Scientist: The target is a BLUF domain-containing protein from Hymenobacter: MKTYRLIYASTAARPLGPAEFERLLMQARIYNFSEGIGGLLLRAGGQFLEVLEGPEPAVAALYARIAADPRHVAVHTLEAAAVRGPLFRAASLGFAEVEPAALGRLTAYLDPAHRRALLPQGYDEQEIIADLLLEFVELHCPHVLGQPGDGAATYPQRSQYV

The starting nanobody, numbered sequentially like the target, is: QVQLQESGGGLVQAGGSLRLSCAAAGRINSNILMGWFRQAPGKEREFVGTMDWSGDLTYYADSVKGRFIISRDNAKNTVYLQMNSLKPEDTAVYYCAALDYESVRGSLVEYWGQGTQVTVSS

All structures and binding effects here are computed, not measured.

What does L99F/V104I do?

Colleague: It gives a large predicted loss. In the binder's CDR3, Leu99 rests against target Phe33, while Val104 meets target Glu22 and hydrogen-bonds through its backbone to Arg29. The larger replacements may crowd these spots, but the candidate cannot be placed reliably on the target.

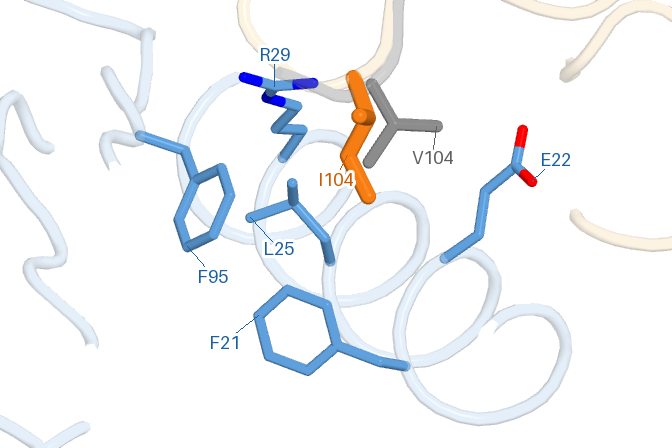
V104I near target Glu22, Leu25 and Arg29, with the old side chain gray, the new one orange and target residues blue. Dashes in these pictures mark polar contacts in a single prediction; the text counts only contacts that most of the models share.

Scientist: How about L33V/Y101F?

Colleague: Predicted affinity decreases. Binder Leu33, in CDR1, lies against target Met26, Arg29, Ile30 and Phe33. Binder Tyr101 touches target Arg29 and hydrogen-bonds to the Leu93 backbone. Losing its hydroxyl could matter, though the new arrangement is too uncertain to say.

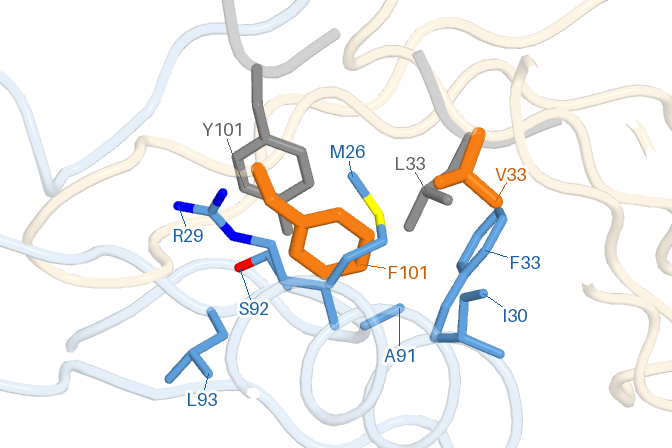
L33V/Y101F overlaid on the baseline pose, near target Arg29, Phe33 and Leu93.

Scientist: And G35N/L99V?

Colleague: Computed binding goes down sharply, with no dependable model of the complex. Binder Gly35, in CDR1, only grazes target Phe33, the ring that binder Leu99 contacts. There may be no room for asparagine, but the two effects cannot be separated.

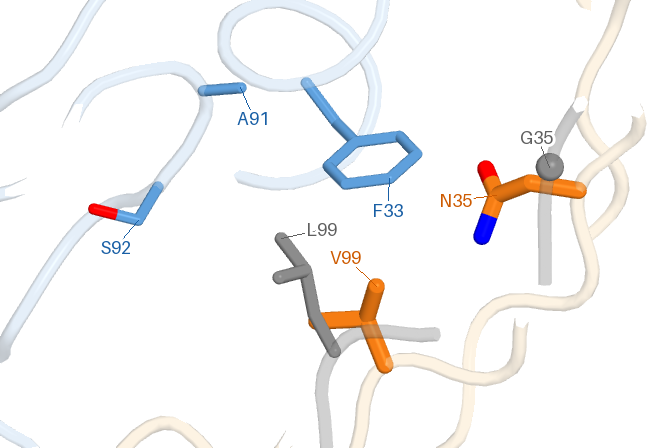
G35N/L99V beside target Phe33, Ala91 and Ser92.

Scientist: What happens with Y101K/G106F?

Colleague: That candidate is a much poorer predicted binder, and its placement is unresolved. Lysine puts a positive charge where the binder's tyrosine meets target Arg29, which could be repulsive. Phenylalanine adds bulk to CDR3 where glycine just brushes target His143.

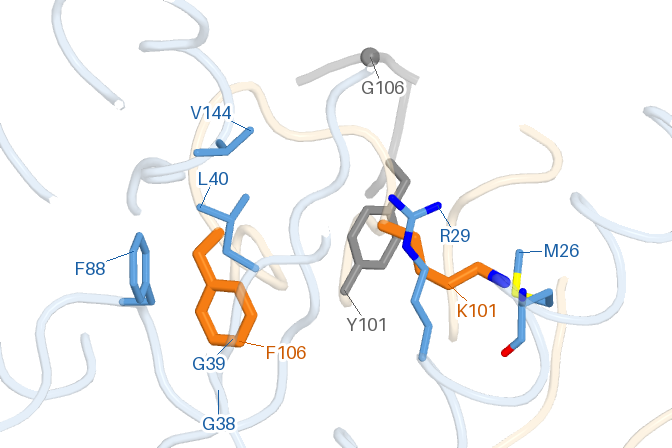
Y101K/G106F overlaid on the baseline pose, near target Arg29, Phe88 and Val144.

Scientist: What about G106L/L108P?

Colleague: The pair is predicted to be harmful. Binder Leu108 makes a backbone hydrogen bond with target Gln147. Proline lacks an amide hydrogen and could disturb that pairing, while replacing Gly106 restricts the loop. No trustworthy pose emerges to test either idea.

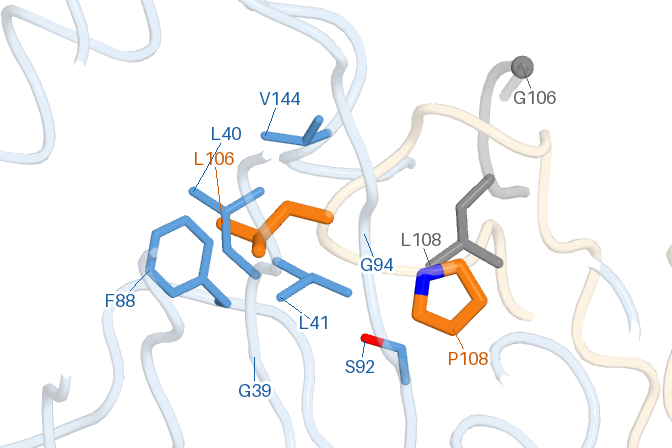
G106L/L108P overlaid on the baseline pose, near target Phe88, Ser92 and Val144.

Scientist: How does Y101F/R105K fare?

Colleague: Computed binding goes down. Binder Arg105 leans on target Phe95, close to the like-charged Arg43. Lysine keeps that charge, and phenylalanine again removes the hydroxyl of binder Tyr101. The new contacts cannot be read with confidence.

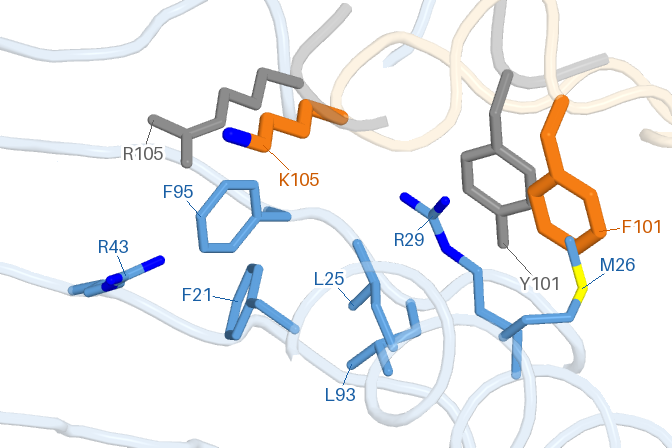
Y101F/R105K near target Arg29, Arg43, Leu93 and Phe95.

Scientist: And Y101L/S107G?

Colleague: This is a predicted loss. Binder Leu101 touches target Met26 and Arg29 but cannot make tyrosine's hydrogen bond to Leu93. Binder Gly107, like the serine, skims target His143, and now also Val144 and Gly146. The binder shifts, losing its Thr50 contact with target Phe33 and its Glu110 salt bridge to target Arg89. Tyr101 may help hold it in position, though it is never changed alone.

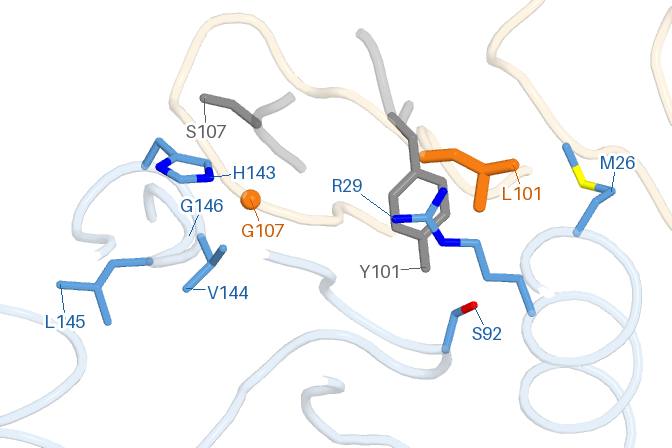
Y101L/S107G near target Met26, Arg29 and His143.

Scientist: What does G35K/V104F do?

Colleague: Predicted affinity decreases steeply, and the binder finds no convincing position. A long, charged lysine replaces the glycine beside target Phe33, and a large ring replaces the valine against target Glu22. Either could be hard to accommodate.

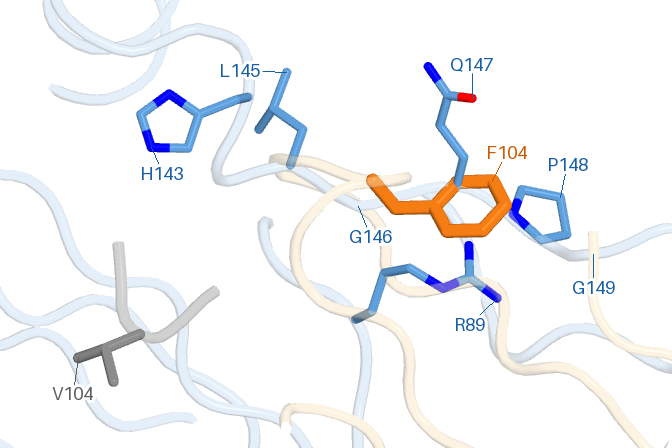
V104F overlaid on the baseline pose, near target Arg89, His143 and Gln147.

Scientist: How about G35M/S107Q?

Colleague: It is predicted to be very harmful, again without a reliable structure. Glutamine lengthens the binder's side chain near target His143. Methionine is nonpolar, yet this candidate suffers like those with asparagine or lysine at binder position 35, which suggests that size is the difficulty there.

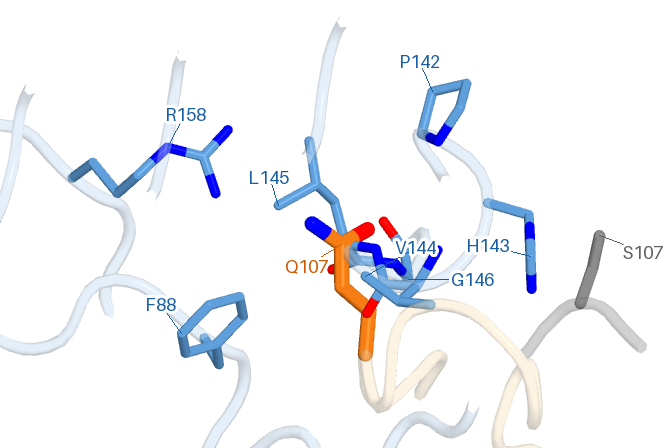
S107Q overlaid on the baseline pose, near target His143, Val144 and Gly146.

Scientist: What comes of L33V/V109E?

Colleague: A poorer predicted binder. Valine shortens the binder's side chain facing target Ile30 and Phe33. Glutamate adds charge to CDR3 where Val109 lightly touches target Gln147, Pro148 and Gly149. The pose is uncertain, and the contacts do not explain the loss.

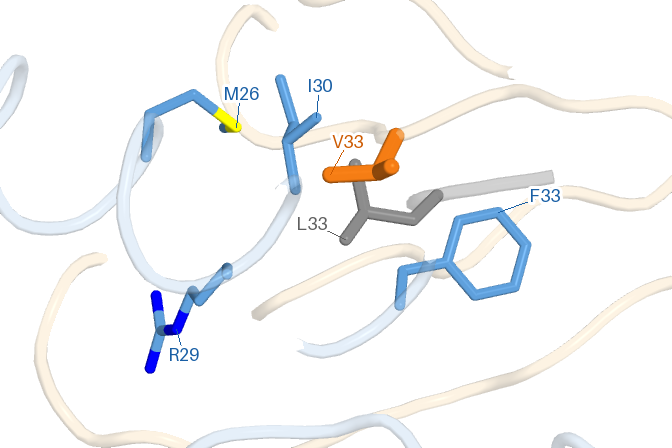
L33V facing target Met26, Arg29, Ile30 and Phe33.

Scientist: And L99V/L108F?

Colleague: That gives a large predicted gain and becomes the baseline. Binder Val99 still meets target Phe33. Binder Phe108 keeps leucine's backbone bond to target Gln147 and adds contacts with Ser92, Leu145 and Gly146, so the ring plausibly fills space that leucine leaves open. Binder Ser107 also gains a hydrogen bond to the target His143 backbone, although the salt bridge to target Arg89 goes. Neither substitution can take sole credit, but the earlier G35N/L99V loss now points more toward the asparagine.

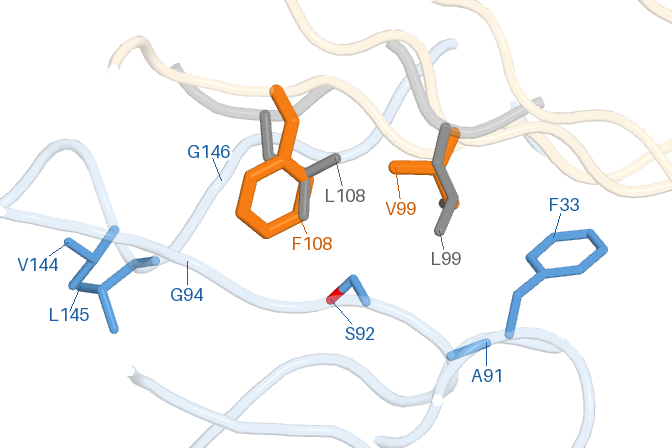
L99V/L108F near target Phe33, Ser92, Leu145 and Gly146.

Scientist: From that baseline, what does R105Y/Y111Q do?

Colleague: Predicted affinity increases, and both are carried forward. Binder Arg105 has a salt bridge to target Glu97 here, but still sits near Arg43. Tyrosine gives up the bridge, removes the likely repulsion and lies against target Phe21 and Glu22 as well as Phe95, an aromatic setting that seems to suit it. At the end of CDR3, Gln111 keeps tyrosine's contact with target Gly149, reaches Ala152 and hydrogen-bonds to the Gly149 and Asp150 backbones. The salt bridge between binder Glu110 and target Arg89 returns too.

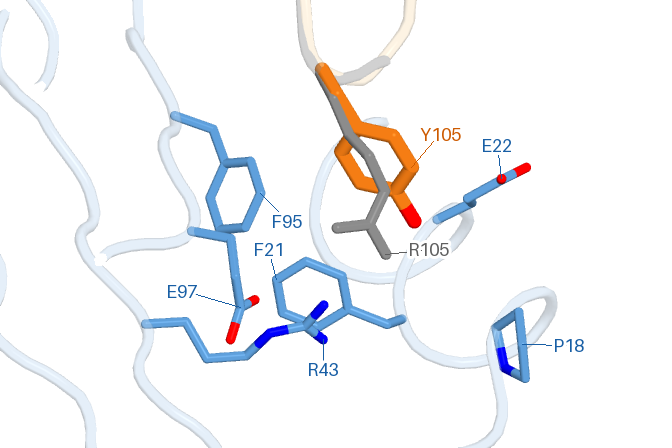
R105Y among target Phe21, Glu22, Arg43, Phe95 and Glu97.

Scientist: What about L33V/V104P?

Colleague: The pair is predicted to be helpful and joins the baseline. Binder Val33 keeps target Ile30 and Phe33, trading Arg29 for Met26, and binder Thr50 and Leu57 gain contact with target Ile30. Binder Pro104 preserves valine's contact with target Glu22 and its backbone bond to Arg29, perhaps while stiffening the loop. L33V also appears in two earlier predicted losses, so its effect may depend on the accompanying residues, or proline may supply the gain.

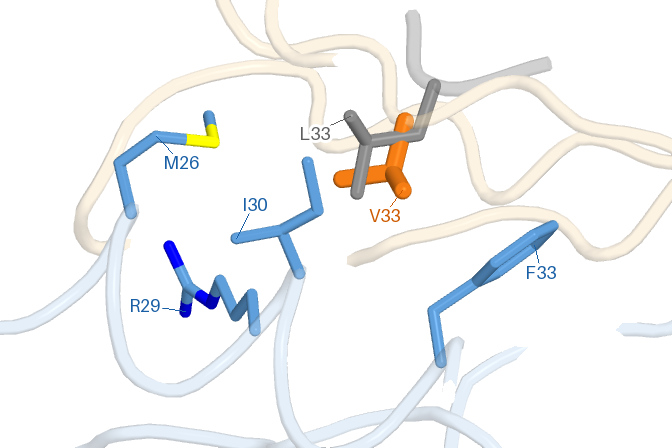
L33V beside target Met26, Arg29, Ile30 and Phe33.

Scientist: How does D56F/P104F fare?

Colleague: Computed binding goes down. Binder position 56, in CDR2, has no lasting target contact with either residue. Binder Phe104 keeps proline's contacts and adds target Leu25 and Met26, but the salt bridge to target Arg89 disappears. The extra contact may not make up for a less constrained loop.

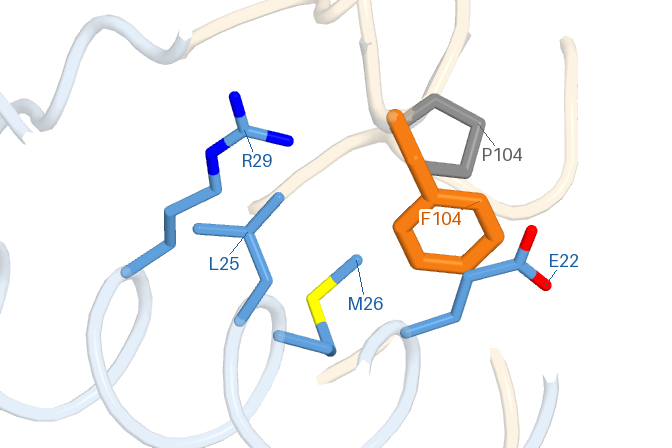
P104F near target Glu22, Leu25, Met26 and Arg29.

Scientist: And M51A/F108W?

Colleague: This candidate is a poorer predicted binder. Position 51, in CDR2, hardly reaches target Ile30 before or after. Binder Trp108 retains phenylalanine's contacts, now including target Arg89, and also touches and hydrogen-bonds to Val144, while binder Ser107 loses its packing against target His143. The contacts do not clearly explain the result; removing methionine might unsettle the nanobody itself.

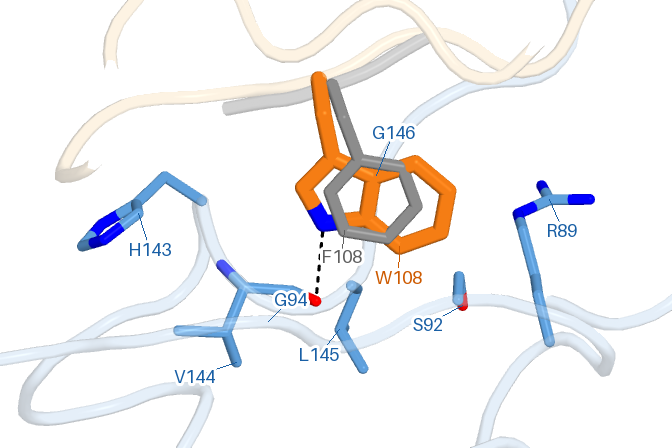
F108W near target Arg89, Ser92, His143 and Val144.

Scientist: What happens with Y59L/F108I?

Colleague: Predicted affinity decreases. In CDR2, Leu59 keeps tyrosine's contacts with target Ile30 and Tyr31 but loses Ser34. Binder Ile108 retains only the backbone bond to target Gln147, giving up Arg89, Ser92, Leu145 and Gly146, and binder Ser107 lets go of target His143. The smaller side chains apparently cover less than the rings.

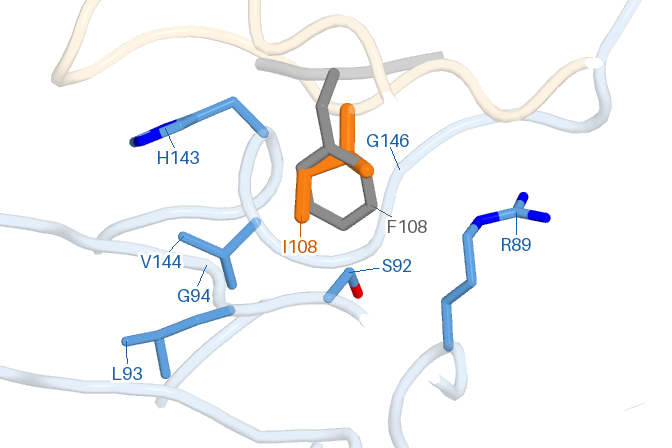
F108I near target Arg89, Ser92 and Gly146.

Scientist: What does Y105R/F108L do?

Colleague: It brings a large predicted loss, leaving the pose undetermined. Both binder positions revert to their starting residues. That removes the phenylalanine ring against target Ser92 and Leu145, along with a tyrosine that here touches target Phe21, Leu25 and Phe95 and hydrogen-bonds to Glu22. The result fits these rings acting as anchors, without showing which matters more.

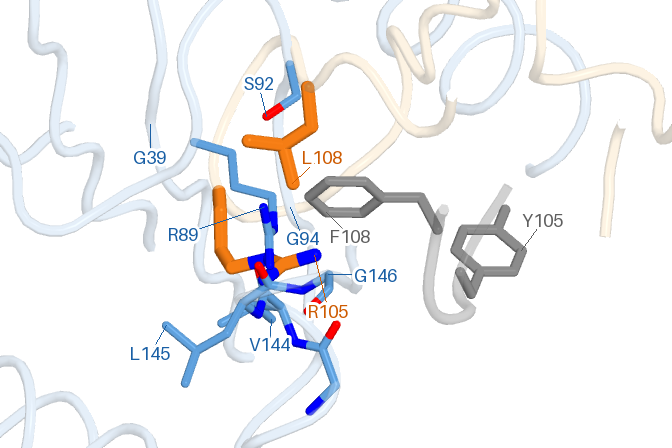
Y105R/F108L overlaid on the baseline pose, near target Arg89, Ser92 and Leu145.

Scientist: And Y59Q/S107D?

Colleague: These are predicted to be harmful together. Binder Gln59 keeps target Ser34 but loses Ile30 and Tyr31. Binder Asp107 still touches target His143 without serine's hydrogen bond to its backbone, plausibly because a carboxylate cannot donate one. Binder Phe108 also exchanges target Arg89 for Val144.

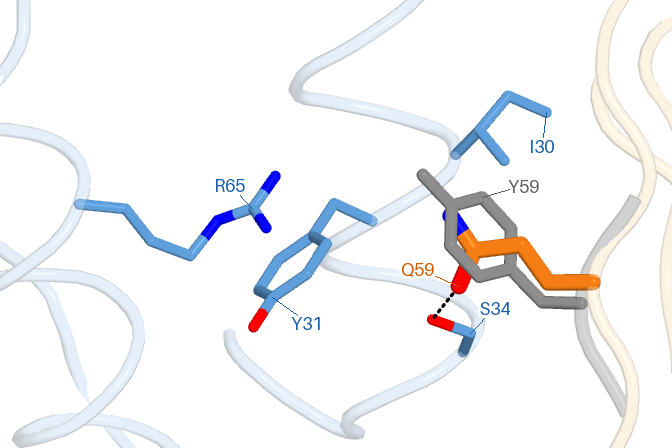
Y59Q near target Ile30, Tyr31 and Ser34.

Scientist: Which design comes out best overall?

Colleague: The baseline carrying L33V/L99V/V104P/R105Y/L108F/Y111Q. It is a much better predicted binder than the start, with a confidently modelled interface.

Its sequence is: QVQLQESGGGLVQAGGSLRLSCAAAGRINSNIVMGWFRQAPGKEREFVGTMDWSGDLTYYADSVKGRFIISRDNAKNTVYLQMNSLKPEDTAVYYCAAVDYESPYGSFVEQWGQGTQVTVSS

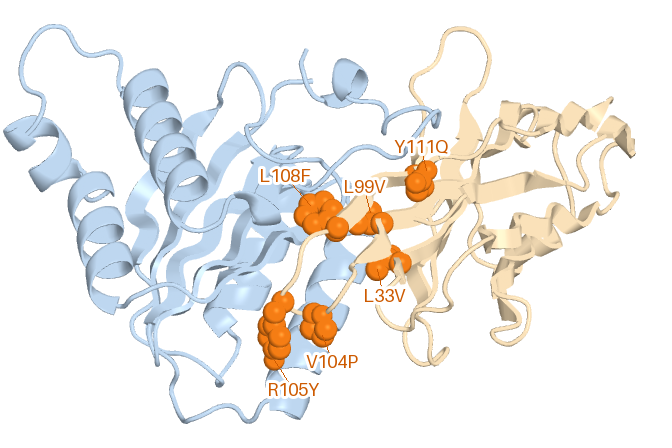
The whole final complex, with the target pale blue, the binder pale orange and side chains that differ from the start as orange spheres.

Scientist: So what does this target want from a binder?

Colleague: The predictions favor a largely nonpolar surface around the target helix bearing Met26, Ile30 and Phe33. Binder Val33, Phe37, Phe47, Thr50 and Val99 surround target Phe33, while binder Leu57 and Tyr59 cover Ile30 and its neighbors.

In CDR3, they favor tyrosine at 101 to hydrogen-bond to target Leu93, compact proline at 104 beside target Glu22, tyrosine at 105 against target Phe21 and Phe95, and phenylalanine at 108 against target Ser92 and Leu145. Binder Ser107 supplies a hydrogen bond to target His143. The backbone of binder Phe108 and Glu110 pairs with target Gln147 and Gly149, with Gln111 alongside, and Glu110's negative charge complements target Arg89.

They disfavor replacing the binder's glycines at 35 and 106, its tyrosines at 59 and 101 or its Phe108, and placing phenylalanine at 104 or positive charge at 105. Because substitutions come in pairs, each single-position preference remains an inference.